Biochemist: The target is an acyl-CoA thioesterase from Rhodocyclales: MTLLPAVPVEIRELVLPMLANHHGTLFAGQGLQLMAKVAFMAARSLANCEVVMAGASAIDFLSPIPIGHVLTLRGQVVRVGRSSMTVQVTGLSEKAGSPATEVLGGTFEMVAIDADGRPCPIALP

The starting nanobody is: EVKLVESGGGLVQPGGSLRLSCAASGSVSSFLFIGWYRQTPGKQRDLVADIESGGRTIYGDSVKGRFTISRDNTKNTVYLQMNSLKPEDTAVYYCYGHKRGSDPYWGQGTQVTVSS

The predicted pose of the binder on its target:
């Protein structure tokens, strides 16, 4: 049974030197930006209208992400209120010959807004 | 595999009370949040209440002050105490929960009918 018919959003990012710190790992701010982007896309896809970010919580950077790894971020709407959505984002890092491991994640609160910028109800299909 | 099983639904008069239970096959403390949605025929499903791992609770506007959610970690059960029930509370109530890194889990639903 599917109560929240939200399609997960995924993006994949190759960690290149321009995204890395001087230690050769992904800059934490870039990781956060990628998570926020995925959360935005997941929420907009469900709400089918403009959304804004109201908050972020439980932001974890579990392991360094070296240059050359592929980071896969998945955003899933996991809670829907009247005009709000909670998006859980998880990120897995991998290199050839090794299993992907969870390296970052976060919880993002998104709010659907109407043309006047006011919170508006989310119509679920 | 995690299972959520609702119980406690039934017929009740307006103004009455009912307590729903949601028993989890695993630890309820491992859910980032666990709680209740309800579905009225012809309407979309609404969030009724849930409780986060840290104990923070969220309620839908139409049930604030009348419903109370609670969690018993030793019984791996979440309760919804429904007081001052109204005919518009008539719905199928679904337990749901979310663990980090997984799709949400849903129960089978339990019918609550508020009628004279």
């Amino acid at each position: 049974m599917t109560l929240l018919p939200a399609v997960p959003v995924e993006i994949r990012e190759l960690v290149l030197p321009m995204l890395a710190n001087h230690h050769g790992t992904l800059f934490a701010g870039q990781g956060l930006q990628l998570m926020a982007k995925v959360a935005f896309m997941a929420a907009r896809s469900l709400a089918n209208c403009e959304v804004v970010m109201a908050g972020a919580s439980a932001i974890d950077f579990l392991s360094p992400i070296p240059i050359g790894h592929v980071l896969t971020l998945r955003g899933q709407v996991v809670r829907v209120g009247r005009s709000s959505m909670t998006v859980q984002v998880t990120g897995l890092s991998e290199k050839a010959g090794s299993p992907a491991t969870e390296v970052l994640g976060g919880t993002f609160e998104m709010v659907a807004i109407d043309a006047d910028g006011r919170p508006c109800p989310i119509a679920l299909p | 595999e995690v299972k959520l099983v609702e119980s406690g639904g039934g017929l009740v008069q307006p103004g009455g009370s009912l307590r729903l239970s949601c028993a989890a096959s695993g630890s309820v403390s491992s859910f980032l949040f666990i709680g209740w949605y309800r579905q009225t025929p012809g309407k979309q499903r609404d969030l009724v209440a849930d409780i986060e791992s840290g104990g923070r609770t969220i309620y839908g506007d139409s049930v604030k002050g009348r419903f109370t959610i609670s969690r018993d970690n030793t019984k791996n059960t979440v309760y919804l105490q429904m007081n001052s029930l109204k005919p518009e509370d008539t719905a199928v109530y679904y337990c749901y929960g979310h663990k980090r890194g997984s799709d949400p889990y849903w129960g089978q639903g339990t019918q609550v009918t508020v009628s004279s």

Structural biologist: All the structures and outcomes here are computed predictions, untested by experiment.

Biochemist: Numbering each chain sequentially, the first step makes F33->Y and D103->W in the binder. Is binding up, down or flat?

Structural biologist: Predicted to be far down. F33 in CDR1 rests against target V78 and R79, and D103 in CDR3 forms a salt bridge with target R74. The variant cannot be placed reliably, so neither larger side chain can be singled out.

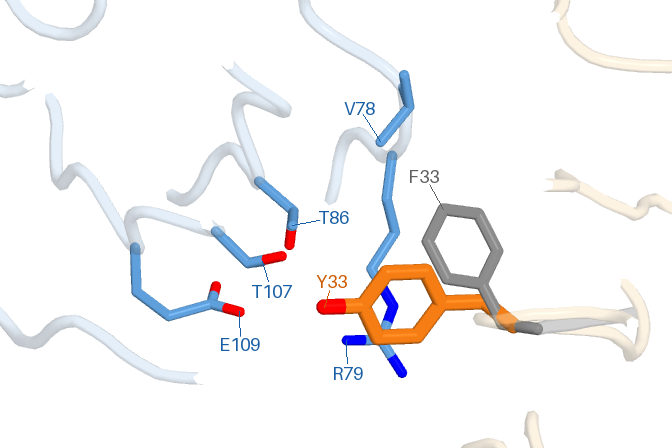
F33->Y near target V78 and R79, with the old side chain gray, the new one orange and target residues blue. Here and below, any dashes link polar atoms that lie close in one sampled model; only those that persist from model to model count as bonds in the text.

Biochemist: Are F33->Y, H98->N and G101->D likely to hurt the interaction?

Structural biologist: Yes, badly, with no dependable complex predicted. In the starting CDR3, H98 touches target V78, while G101 has no lasting contact. Both variants so far share Y33, which casts suspicion on its added hydroxyl without isolating it.

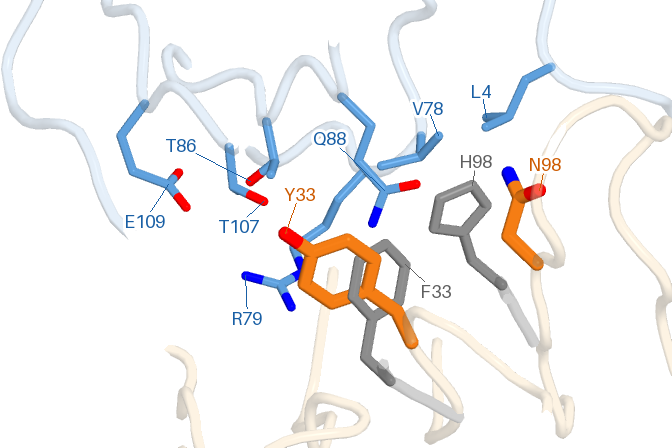
F33->Y and H98->N near target V78 and R79.

Biochemist: Is I58->A with P104->E predicted to strengthen or weaken binding?

Structural biologist: To weaken it greatly. I58 in CDR2 only grazes target R79, as P104 in CDR3 does target V78. The variant has no clear binding mode, and such faint contacts don't explain why.

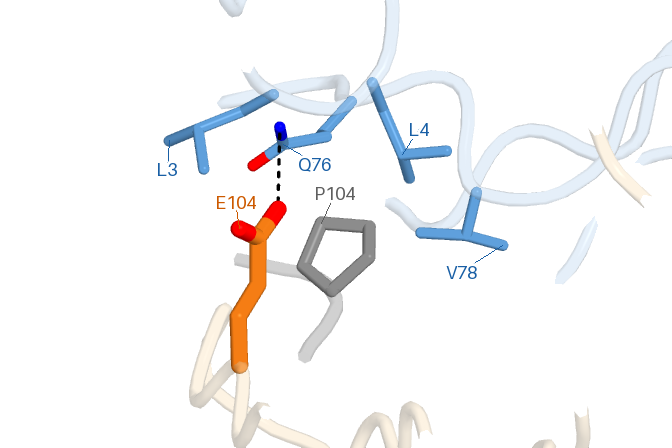
P104->E near target L4, Q76 and V78.

Biochemist: Any binding benefit from F33->L, D50->N and I58->R?

Structural biologist: None. They are a large predicted liability, leaving no trustworthy pose. Binder D50 pairs with target R79. Neutralizing it while adding an arginine nearby plausibly makes that site inhospitable, though the substitutions aren't separated.

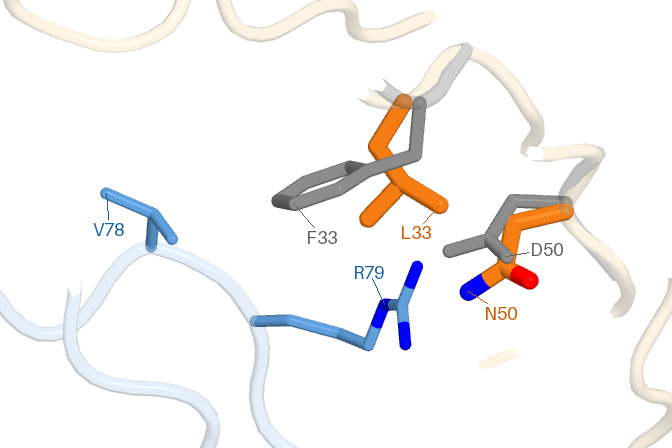
F33->L and D50->N overlaid on the earlier pose, beside target V78 and R79.

Biochemist: Say whether D103->S raises binding.

Structural biologist: It doesn't; predicted binding is flat, so the start remains the running best. Serine gives up the salt bridge to target R74, while binder H98 gains a hydrogen bond to target Q88. The bridge seems dispensable, or its loss is offset.

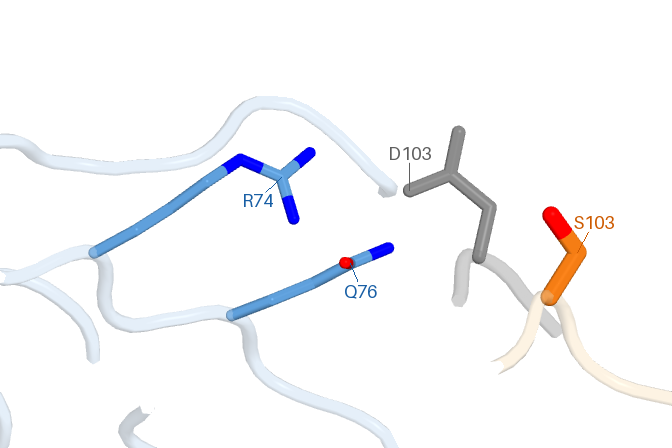
D103->S near target R74 and Q76.

Biochemist: With I58->V and Y96->L, does the variant bind more tightly than the running best?

Structural biologist: Yes, by prediction, and both carry forward. In CDR3, Y96 only skims target V78 and R79, whereas L96 nestles against target L3 and L4, a natural hydrophobic match. Binder V58 and D50 now press on target R79, and binder L32 and R45 gain contacts too. Either substitution could be responsible.

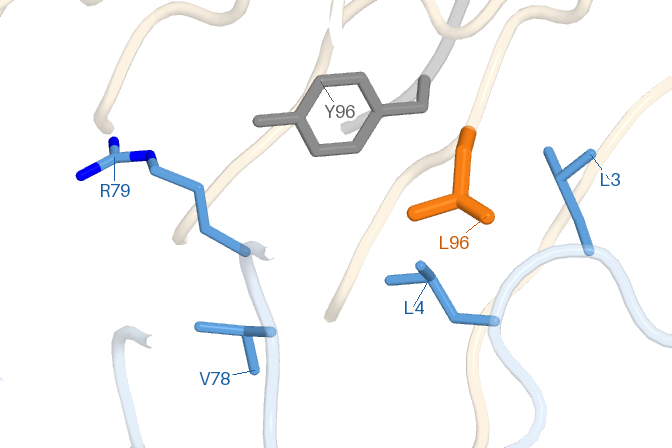
Y96->L among target L3, L4, V78 and R79.

Biochemist: Up, down or flat after F33->L alone?

Structural biologist: Up in the prediction, making a new running best. Leucine keeps the contacts with target V78 and R79 but drops T86. Target L124 gains packing from binder R45 and loses a backbone hydrogen bond from binder Q44. A smaller aliphatic side chain may fit better, which points to D50->N or I58->R in the earlier loss.

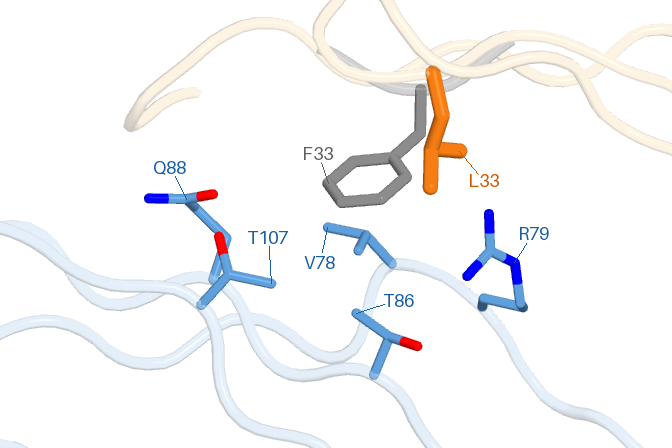
F33->L near target V78, R79 and T86.

Biochemist: Is E52->L with P104->R likely to hurt?

Structural biologist: Yes, severely; no convincing complex is predicted. E52 in CDR2 lies against target R79 and forms a salt bridge that leucine cannot make. Binder P104 has no stable contact, but replacing proline could alter the loop's shape.

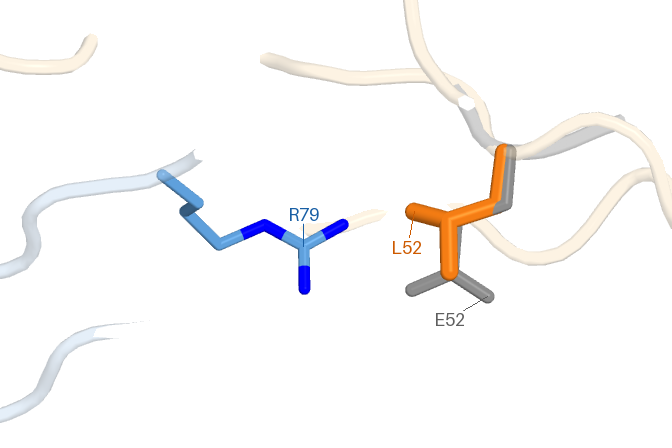
E52->L overlaid on the earlier pose, beside target R79.

Biochemist: Should R56->H with G101->K strengthen or weaken binding?

Structural biologist: It is predicted to weaken it. Histidine removes a positive charge near target R79, and lysine reaches target T90 and pairs with target E102. Both look helpful, but binder G101's backbone hydrogen bond to target R74 disappears. That bond, or glycine's flexibility, may matter more.

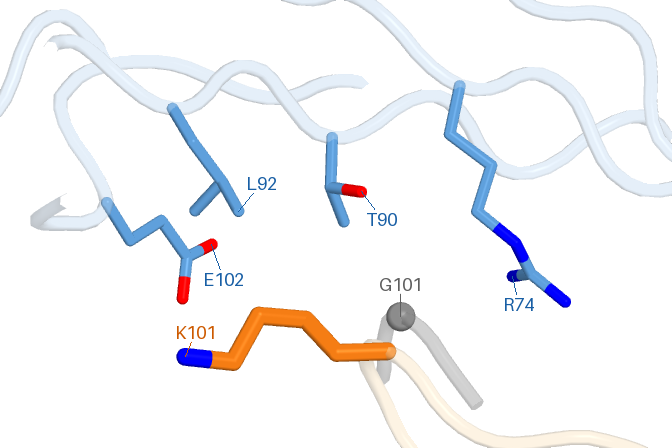
G101->K near target R74, T90 and E102.

Biochemist: Any benefit from H98->Y?

Structural biologist: No predicted benefit or harm, so it isn't kept. The larger ring adds target L4 and Q76 to its V78 contact, and its hydrogen bond moves from the backbone of V78 to that of V77. Elsewhere, binder Q44 gains a hydrogen bond and binder Y37 loses touch with target L124, apparently an even trade.

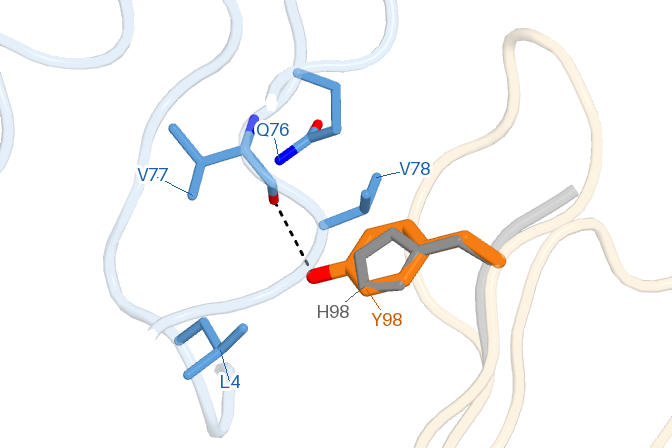
H98->Y near target L4, Q76, V77 and V78.

Biochemist: Say whether R56->Y, R100->Y and P104->K raise binding.

Structural biologist: They don't; predicted binding falls sharply, with no reliable placement. R100 in CDR3 lies against target T90 and forms a salt bridge with target E102. Tyrosine lacks that charge, though the other substitutions may contribute.

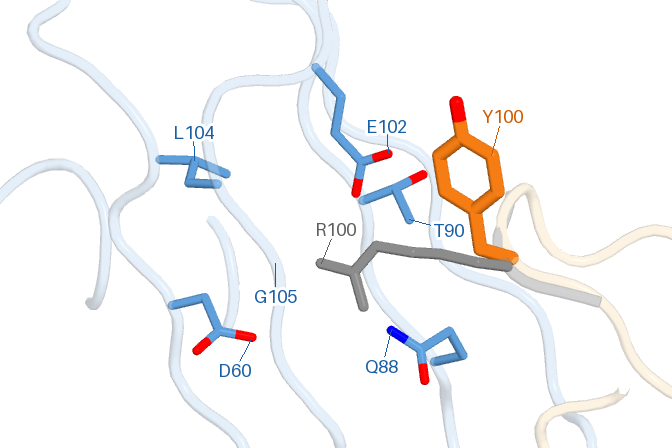
R100->Y overlaid on the earlier pose, near target D60, T90 and E102.

Biochemist: Do L32->I, L33->I and H98->Y give tighter binding than the running best?

Structural biologist: Yes, tighter as modelled, and all three are kept. The CDR1 isoleucines retain the leucines' target partners: Q88 for I32, V78 and R79 for I33. Binder Y98 covers target L4, Q76 and V78 without histidine's hydrogen bond, and binder R100 trades target T90 for a salt bridge with target D60. Since H98->Y alone is neutral, the beta-branched isoleucines may improve the fit, alone or together with it.

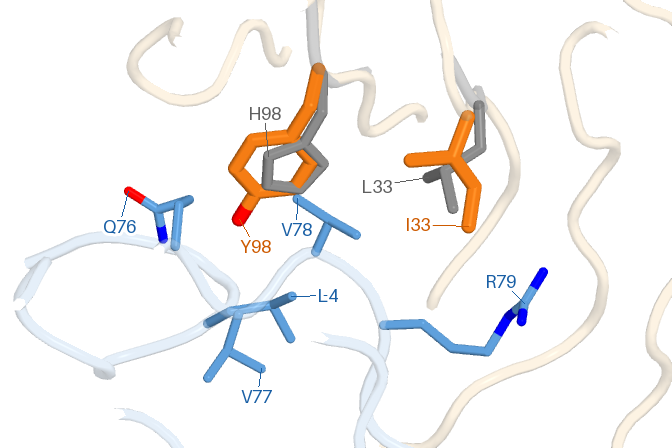
H98->Y and L33->I near target L4, Q76, V78 and R79.

Biochemist: Is binding up, down or flat after E52->R?

Structural biologist: Far down by prediction, with no settled pose. Reversing the charge replaces a salt bridge to target R79 with likely repulsion. Nearby target E109 could favor arginine, but apparently doesn't compensate.

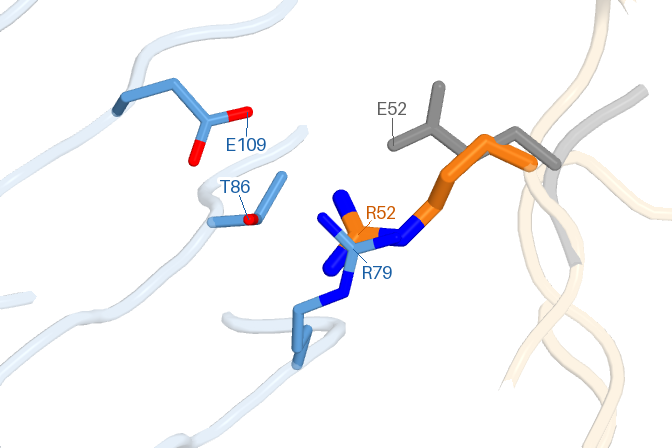
E52->R overlaid on the earlier pose, near target R79 and E109.

Biochemist: Are Y98->N, R100->P and P104->G likely to hurt?

Structural biologist: Yes, a large loss is predicted. Binder N98 hydrogen-bonds to the backbone of target V78 but no longer reaches L4 or Q76. Proline forfeits the salt bridges to target D60 and E102, and glycine merely brushes target M1 and L4. Some framework contacts go too, and new bonds from the CDR3 backbone to target Q76 seem insufficient.

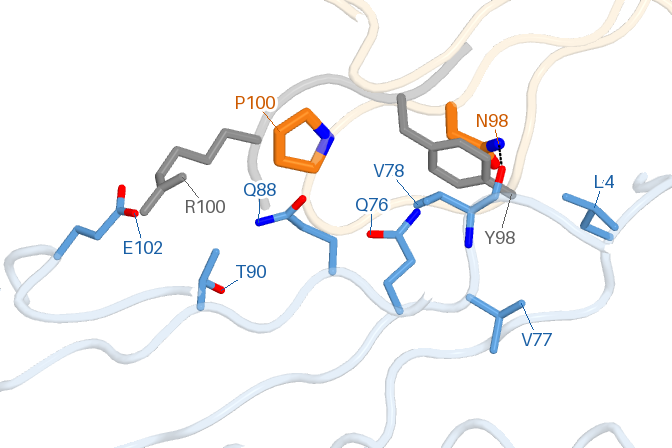
Y98->N and R100->P near target L4, Q76, V78 and E102.

Biochemist: Would I33->R with E52->R strengthen or weaken binding?

Structural biologist: Weaken it greatly, with no credible complex predicted. Both binder positions touch target R79, so positive charges would probably crowd it, and I33's hydrophobic contact with target V78 is at risk. E52->R is already damaging alone, so the share of I33->R is unknown.

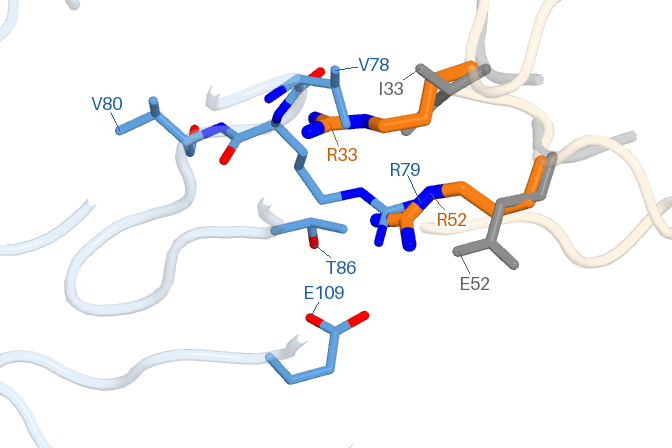
I33->R and E52->R overlaid on the earlier pose, near target V78, R79 and E109.

Biochemist: Which design is best overall?

Structural biologist: The one carrying L32->I, F33->I, I58->V, Y96->L and H98->Y, predicted to bind far better than the start, with a confidently modelled interface: EVKLVESGGGLVQPGGSLRLSCAASGSVSSFIIIGWYRQTPGKQRDLVADIESGGRTVYGDSVKGRFTISRDNTKNTVYLQMNSLKPEDTAVYYCLGYKRGSDPYWGQGTQVTVSS

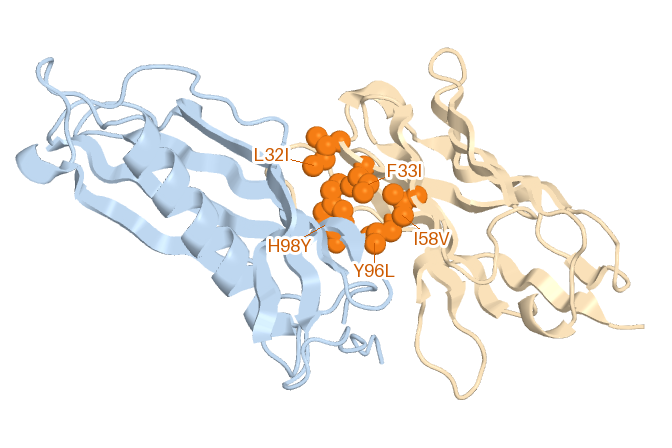
The final complex, with the target pale blue, the binder pale orange and side chains that differ from the start as orange spheres.

Biochemist: What does this target want from a binder?

Structural biologist: The predictions favor acidic side chains at binder positions 50 and 52 around target R79, flanked by compact aliphatic ones at 33 and 58. They favor leucine at 96 against target L3 and L4, and arginine at 100 facing target D60 and E102. Binder I32 and Y98 suit this combination, while framework Y37, Q44, R45 and W106 hold the target's terminal segments.

They disfavor positive charge at binder position 52 most clearly. On the weaker evidence of combined substitutions, they also argue against tyrosine at 33, neutralizing D50 or E52, and replacing R100, G101 or P104.